# Fitting a nanobody to a charged sheet on a BIG2 domain-containing protein

The site posed a problem of mixed chemistry. Its strands and loops placed acidic and basic side chains among aromatic and aliphatic ones, so a binder had to cover greasy surface while accommodating both signs of charge. The target was a BIG2 domain-containing protein from an Armatimonadota bacterium, and the binder was a nanobody. All structures and binding effects were computed rather than measured.

Target sequence: MSETQYWDVFPKSIKVSKVAYPVSVSLTLRGTPRGTVIFESANTGVATVSAEGVVSLGTTLGGSEITVYDSDDRDSVRFVRVEVVEYGKSDIQVS

Starting nanobody: EVQLVESGGGLVQTGGSLRLSCTASGSISSFDLMGWYRQVPGTQYELVAGIGFDDYLFYEDSVKGRFTISRDNAKNTLYLQMNSLKPEDTGMYYCAGARRSERKRSWGQGTQVTVSS

This is the structural model for those sequences.
């Protein structure tokens, strides 16, 4: 019996100005994953992410992807794009 | 569906080296993110090393300077060179790959690495 379990993570994109430091953005889970959710940053120099889904600025300009996956369904994955720029339209943009 | 198959695991003494390979049945260049995970049974998967979007390289702190991830698109193979191995590196090593537009990723079946003291 294949189960399509809705779950997702938001926002899908975070763009921050480095001059806004310190700043953090909490990721929000929607739906019901089978197990607990694991958060991983591909570039911790740009952004770190806590076990609770709190994304924090690092010291490096650029981009990172936050991989979010279900501990009980390792194939089930979502991505959050994080960009740290020197100057932006606002201190924090999410979408 | 792209299949991933790991090889190169084995038993090695502390300080030794192994080179893991992950061969894809299709084009490895179609993955936007690839990486190596390891697991001791009963624990969570640990991302050891990865090649992210825009070919950015990631290494978990405990393996930095000892492990090197690389890929060869012509051979459809992802590699993990593991040097200066320690008993705490023991585990089942999995290759995983994902495309940005998908909500699912591909995993290999794993290759065992055992580092004896």
């Amino acid at each position: 019996m294949s189960e399509t379990q809705y779950w997702d993570v938001f926002p899908k994109s975070i763009k921050v100005s480095k001059v806004a430091y310190p700043v953090s953005v909490s990721l929000t889970l929607r739906g019901t994953p089978r197990g607990t959710v694991i958060f991983e940053s591909a570039n911790t120099g740009v952004a770190t992410v806590s076990a609770e889904g709190v994304v924090s600025l690092g010291t490096t300009l650029g981009g990172s992807e936050i991989t979010v996956y279900d501990s009980d369904d390792r194939d089930s994955v979502r991505f959050v794009r994080v960009e740290v720029v020197e100057y932006g339209k606002s201190d924090i943009q999410v979408s | 569906e792209v299949q991933l198959v790991e090889s190169g695991g084995g038993l090695v003494q502390t300080g030794g080296s192994l080179r893991l390979s992950c061969t894809a049945s299709g084009s490895i260049s179609s993955f936007d993110l690839m990486g190596w995970y390891r697991q001791v049974p009963g624990t969570q998967y640990e991302l050891v090393a990865g090649i992210g979007f825009d070919d950015y390289l990631f290494y978990e702190d405990s393996v930095k300077g000892r492990f090197t991830i690389s890929r060869d698109n012509a051979k459809n193979t992802l590699y993990l060179q593991m040097n200066s191995l320690k008993p705490e590196d023991t585990g089942m090593y999995y290759c995983a790959g994902a495309r940005r537009s998908e909500r699912k990723r591909s995993w290999g079946q794993g290759t065992q690495v055992t580092v004896s003291s």

Numbering runs sequentially along each chain, without an antibody scheme. Each round changed the baseline, the best design so far, which was initially the starting nanobody.

## Round 1

The binder changed from L to N at position 33 (CDR1) and E to S at position 102 (CDR3). L33 had packed on target F79, while E102 grazed target V77 and F79. With both changes in place, predicted binding stayed about level, and the baseline stood. N33 kept F79 and hydrogen-bonded to target E65, and S102 remained peripheral. Binder D54 gained a salt bridge to target R81, but binder Y94 lost target R74, so gains and losses may have cancelled.

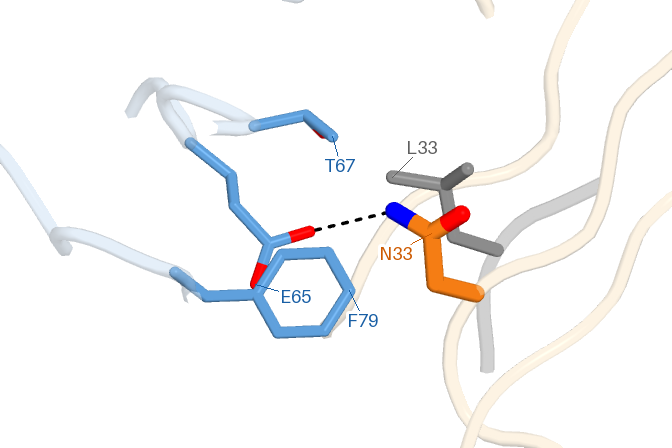
L to N at position 33 near target E65, T67 and F79, with the old side chain gray, the new one orange and target residues blue. In every panel, a dashed line is a polar contact in that particular model; a bond that most other predictions lack is treated as absent in the text.

## Round 2

CDR3 changed from R to L at positions 103 and 105. R103 had formed a salt bridge with target D8 and hydrogen bonds with V77 and R78, while lying near the like charges of K12 and R78. R105 had packed on target Y69, D75 and V77 and bonded to the backbone of R74 and D75. The predicted bottom line was much poorer binding, and both changes were dropped. No reliable pose emerged, perhaps because leucine lacks arginine's reach and side-chain hydrogen bonds.

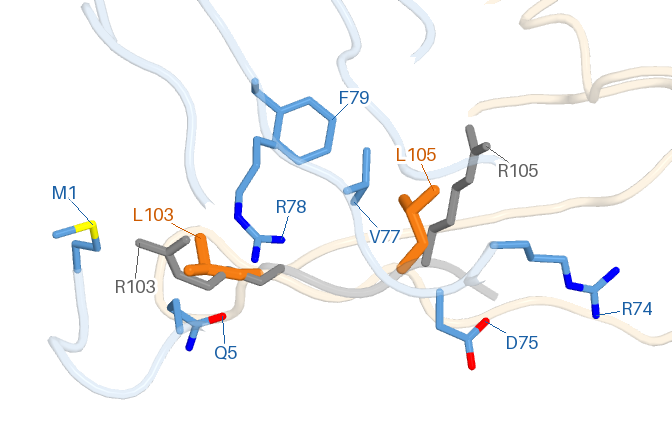
R to L at positions 103 and 105 near target R74, D75, V77 and R78.

## Round 3

The changes were F to M at position 58 (CDR2), which had rested on target A42, and R to F at position 103, beside target D8 and R78. The expected effect on affinity was detrimental, so the baseline stayed. The binder's placement was uncertain, leaving no contacts to explain the loss.

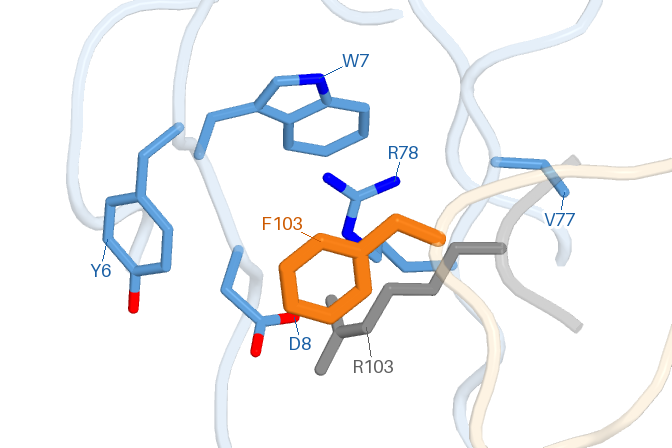
R to F at position 103 near target D8, V77 and R78.

## Round 4

F to W at position 53 (CDR2) enlarged a ring lying on target E65, and R to Q at position 105 shortened the residue spanning target Y69, D75 and V77. Upon these changes, the complex was predicted to form far less readily, and neither was kept. Without a trustworthy pose, the cause remained open, though position 105 had now featured in two large losses.

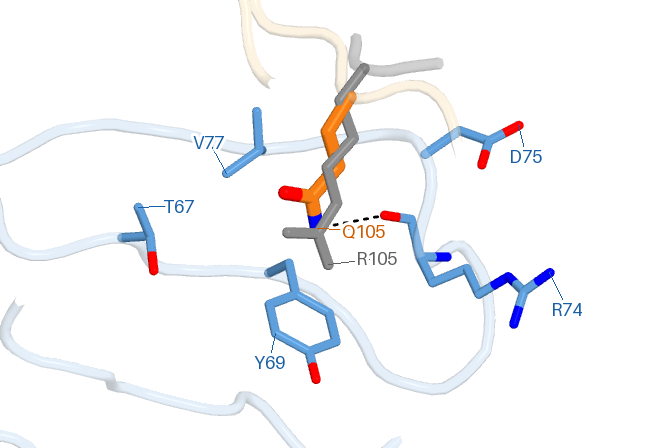
R to Q at position 105 near target Y69, R74, D75 and V77.

## Round 5

The changes were L to I at position 33, on target F79, and R to D at position 103, near target D8, K12 and R78. The binder's predicted hold became tighter, and this became the baseline. I33 still packed on F79. D103 gave up the D8 salt bridge but kept the bonds to V77 and R78. Relief of repulsion from K12 and R78 plausibly helped, although isoleucine's share could not be separated.

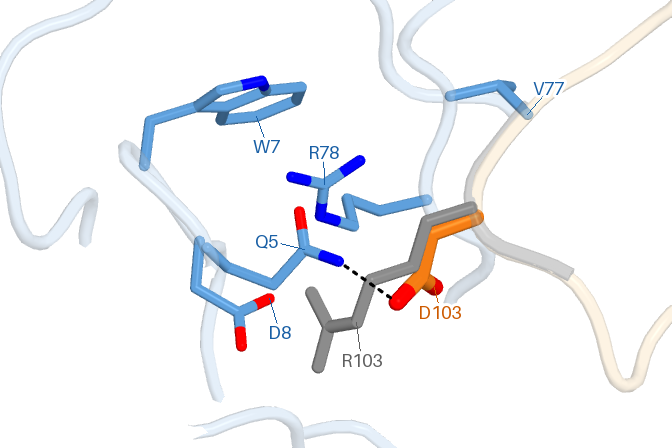
R to D at position 103 near target Q5, D8, V77 and R78.

## Round 6

The binder changed from I to L at position 33, D to N at position 103 and R to M at position 105. The old residues had touched target F79, V77/R78 and Y69/R74/D75/V77, respectively. The changes rendered it less potent at binding in the prediction, and were discarded. L33 left F79, N103 lost the bond to R78, and M105 lost Y69 and R74. Binder Y37 and L47 also lost target E40, suggesting a broadly loosened interface.

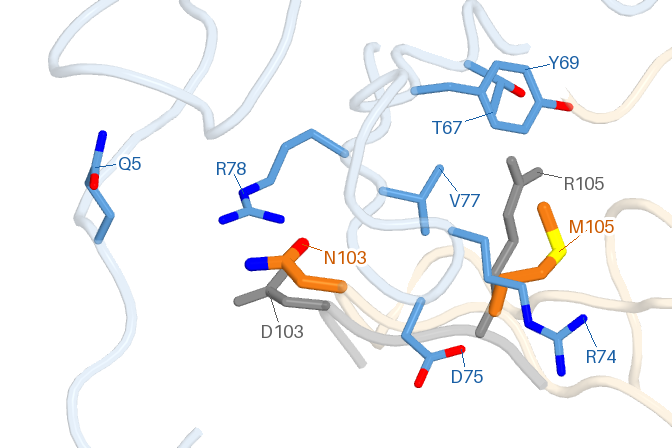
R to M at position 105 and D to N at position 103 near target Y69, R74, D75 and R78.

## Round 7

CDR3 changed from R to T at position 100, near the like charge of target R81, and E to D at position 102, which brushed target V77 and F79. With these in place, computed binding held roughly steady, and the baseline remained. T100 packed on target E65 and F79, but binder Y56 and D103 lost hydrogen bonds to target N43 and R78, possibly offsetting that gain.

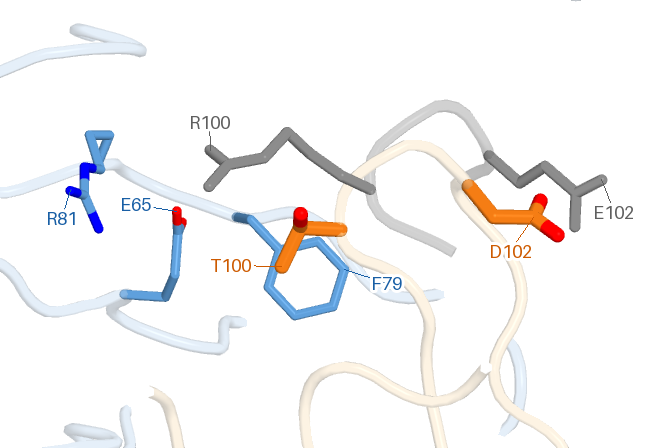
R to T at position 100 and E to D at position 102 near target E65, F79 and R81.

## Round 8

CDR2 changed from Y to Q at position 56 and F to N at position 58, alongside R to T at position 100, near target R81. Y56 had packed on target A42 and N43 and bonded to N43, while F58 skimmed S41 and A42. The bottom line was improved predicted binding, and all three were carried forward. Q56 kept the N43 bond, N58 bonded to the backbone of target S41, and T100 packed on target E65 and F79. Amides may suit this small, polar patch better than rings, though no change was isolated.

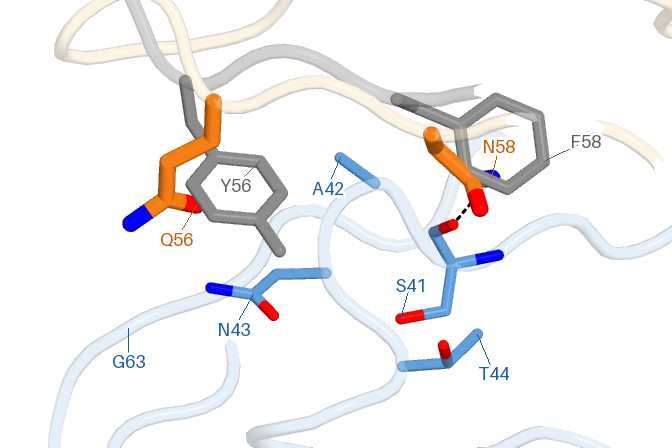
Y to Q at position 56 and F to N at position 58 near target S41, A42 and N43.

## Round 9

The changes were D to N at position 32 (CDR1), which had no lasting target contact, and Q to Y at position 56, which had bonded to target N43. The expected effect on affinity was strongly detrimental, and the baseline stood. No dependable pose was found. Earlier baselines had accommodated Y56, so its effect might depend on its neighbors.

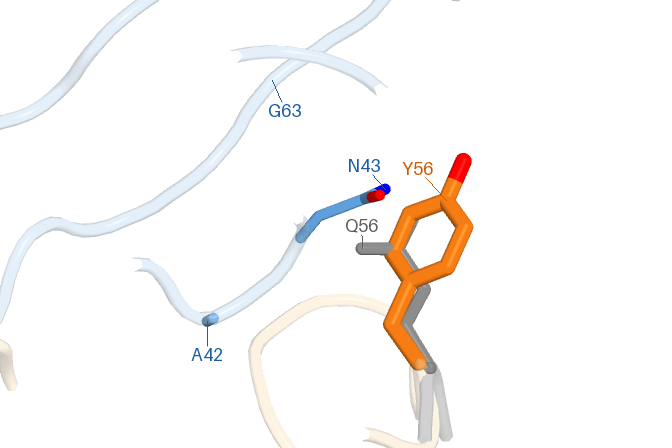
Q to Y at position 56, laid onto the earlier design's pose, near target A42, N43 and G63.

## Round 10

D to N at position 103 neutralized a residue now bonded to target Q5, V77 and R78. R to I at position 105 replaced the residue covering target Y69, D75 and V77. The modelled complex formed much less readily, and both changes were dropped. The binder could not be placed with confidence, so the loss of either charge was only a possible cause.

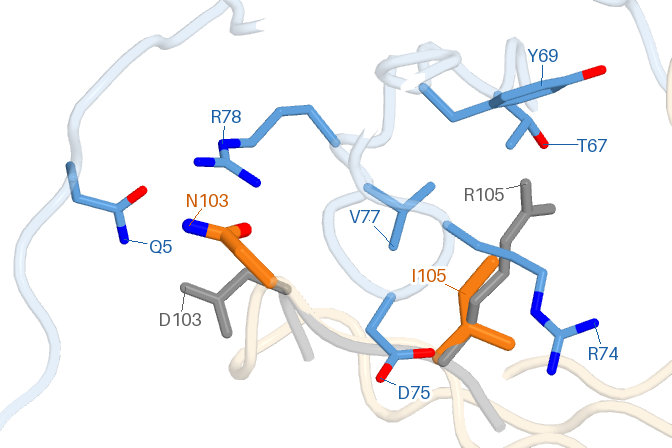
D to N at position 103 and R to I at position 105 near target Q5, Y69, D75 and R78.

## Round 11

The changes were I to Y at position 33, on target E65 and F79; D to E at position 103, against target Q5, V77 and R78; and R to K at position 105, along target Y69, R74, D75 and V77. The predicted hold was far looser, and none was kept. The pose was unresolved. Both charges had been conserved, so shape may have mattered, including tyrosine's bulk.

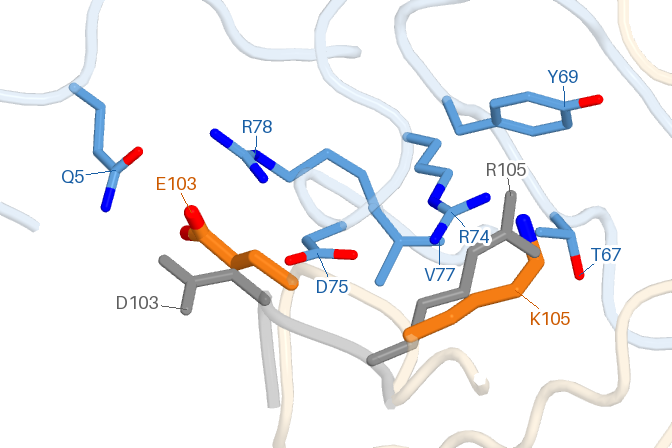
R to K at position 105 and D to E at position 103, laid onto the earlier design's pose, near target Q5, D75 and R78.

## Round 12

The binder changed from I to V at position 33, F to N at position 53 and T to F at position 100. All three old residues had packed on target E65, and I33 and T100 also on F79. This left it about equally potent in predicted binding, and the baseline stayed. V33 kept only F79, N53 made no steady contact, and binder Q56 lost its bond to target N43. The larger F100, touching E65 and F79, may have compensated.

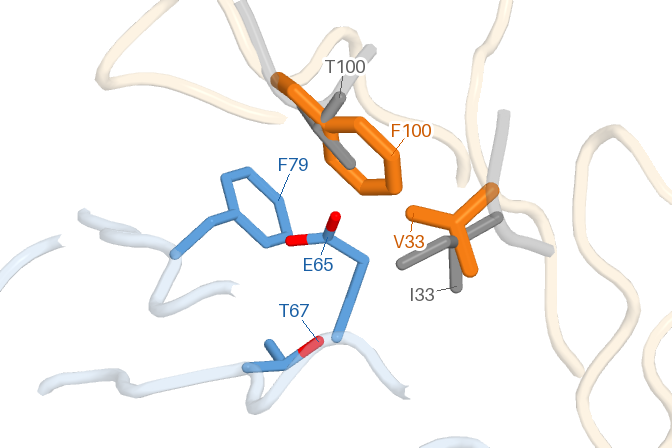
T to F at position 100 and I to V at position 33 near target E65, T67 and F79.

## Round 13

The changes were F to L at position 53, on target E65; D to L at position 103, bonded to target Q5, V77 and R78; and R to Y at position 105, along target Y69, R74, D75 and V77. With these in place, predicted binding fell sharply, and they were discarded. All three still packed on the target, but the hydrogen bonds to Q5 and R78 and from position 105 to R74 vanished, as did binder Y37's bond to target E40. Packing apparently could not replace them.

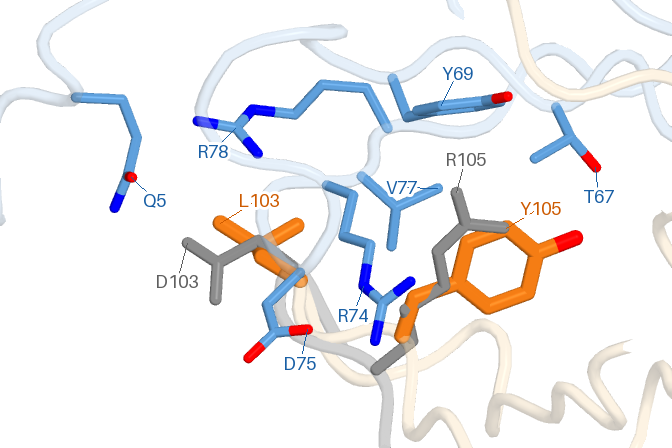
R to Y at position 105 and D to L at position 103 near target Q5, Y69, R74 and R78.

## Round 14

I to Y at position 33 altered a contact with target E65 and F79, and R to W at position 99 (CDR3) altered a glancing one with F79. The computed bottom line was much poorer binding, leaving the baseline in place. Both rings only grazed F79, and binder D103 lost its bonds to target Q5 and R78. Their bulk may have shifted the loops.

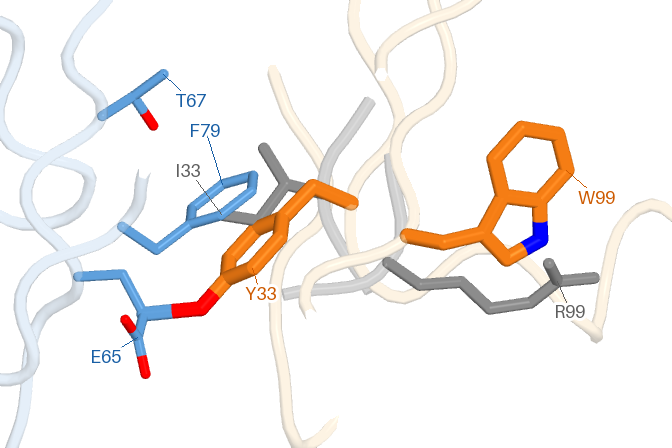
I to Y at position 33 and R to W at position 99 near target E65, T67 and F79.

## Round 15

The changes were Q to Y at position 56, bonded to target N43, and T to P at position 100, on target E65 and F79. The expected effect on affinity was very detrimental, and neither was kept. Y56 retained the N43 bond, but P100 lost E65 and binder D103 lost its bonds to target Q5 and R78. Proline may have distorted CDR3, although Y56 had also accompanied the loss in round 9.

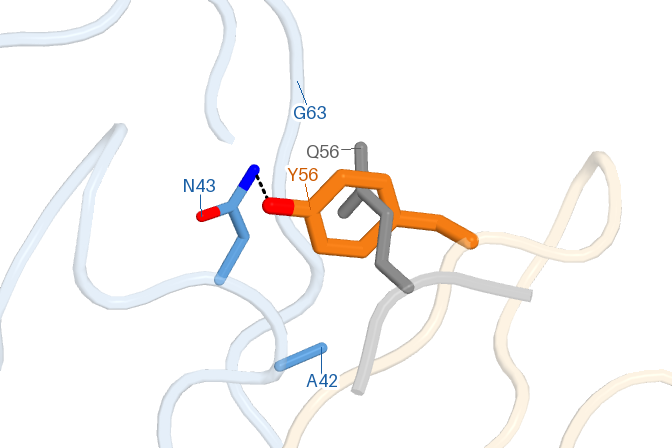
Q to Y at position 56 near target A42, N43 and G63.

## Round 16

CDR2 changed from D to G at position 54 and L to K at position 57, where neither residue had steadily touched the target. The complex was predicted to form more readily, and this became the baseline. G54 stayed clear of the target, K57 brushed target A42, and binder N58 packed on A42, while binder Q56 lost its bond to target N43. These contacts did not explain the gain; loop flexibility or charge might have contributed.

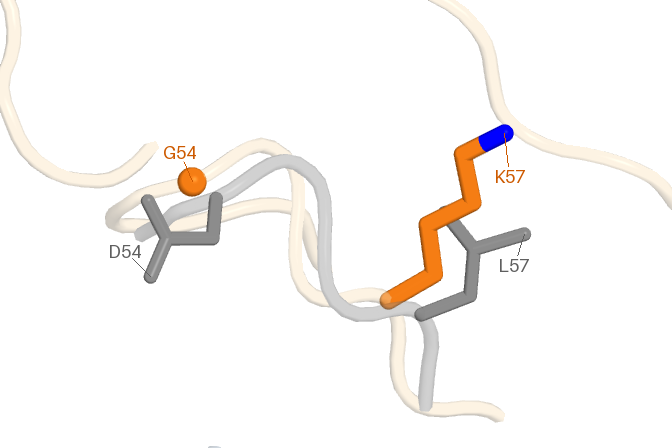
L to K at position 57 and D to G at position 54, with no target residue close enough to be drawn.

## Round 17

The changes were T to V at position 100, on target F79, and R to K at position 105, along target Y69, R74, D75 and V77. The predicted hold became far looser, and both were dropped. V100 packed on E65 and F79, but K105 lost Y69 and the bond to R74's backbone. Lysine keeps the charge but lacks arginine's flat guanidinium group, which probably supplied those contacts.

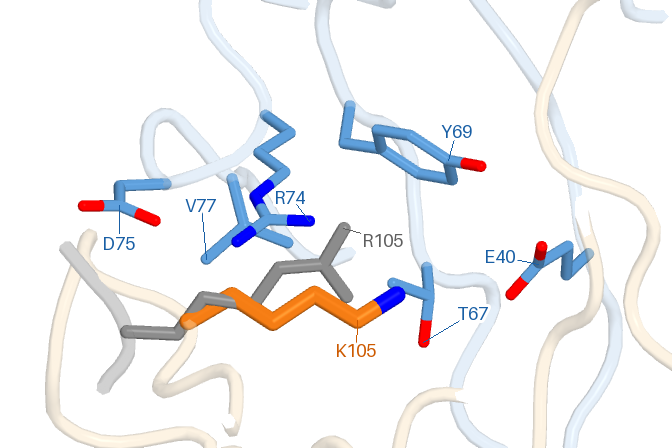
R to K at position 105 near target Y69, R74, D75 and V77.

## What the target wants from a binder

The best design came from round 16 and combined the changes of rounds 5, 8 and 16. It had a confidently modelled interface and far better predicted binding than the start.

Final nanobody: EVQLVESGGGLVQTGGSLRLSCTASGSISSFDIMGWYRQVPGTQYELVAGIGFGDQKNYEDSVKGRFTISRDNAKNTLYLQMNSLKPEDTGMYYCAGARTSEDKRSWGQGTQVTVSS

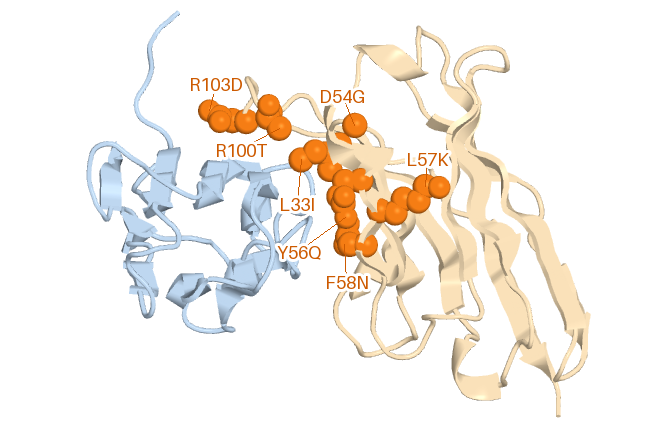
The whole final complex, with the target pale blue, the binder pale orange and side chains that differ from the start as orange spheres.

The predictions favored a CDR3 paired backbone to backbone with target D75 and V77, with a short acid at binder position 103 beside target Q5 and R78, and arginine at 105. Every variant that replaced R105 fared worse, though each also carried other changes. Binder framework residues, never varied, completed the interface: Y37 and L47 on target E40, and Y45, Y94 and W107 around target R74.

Around target F79, the predictions favored a compact aliphatic residue at binder position 33 and a neutral one such as threonine at 100. Near target S41 to N43, they favored amides at 56 and 58, with G54 and K57 helping as a pair for unclear reasons. They argued against hydrophobic residues at 103, tyrosine at 33, proline at 100 and any substitute for R105, even lysine, although all of these were tested only in combination.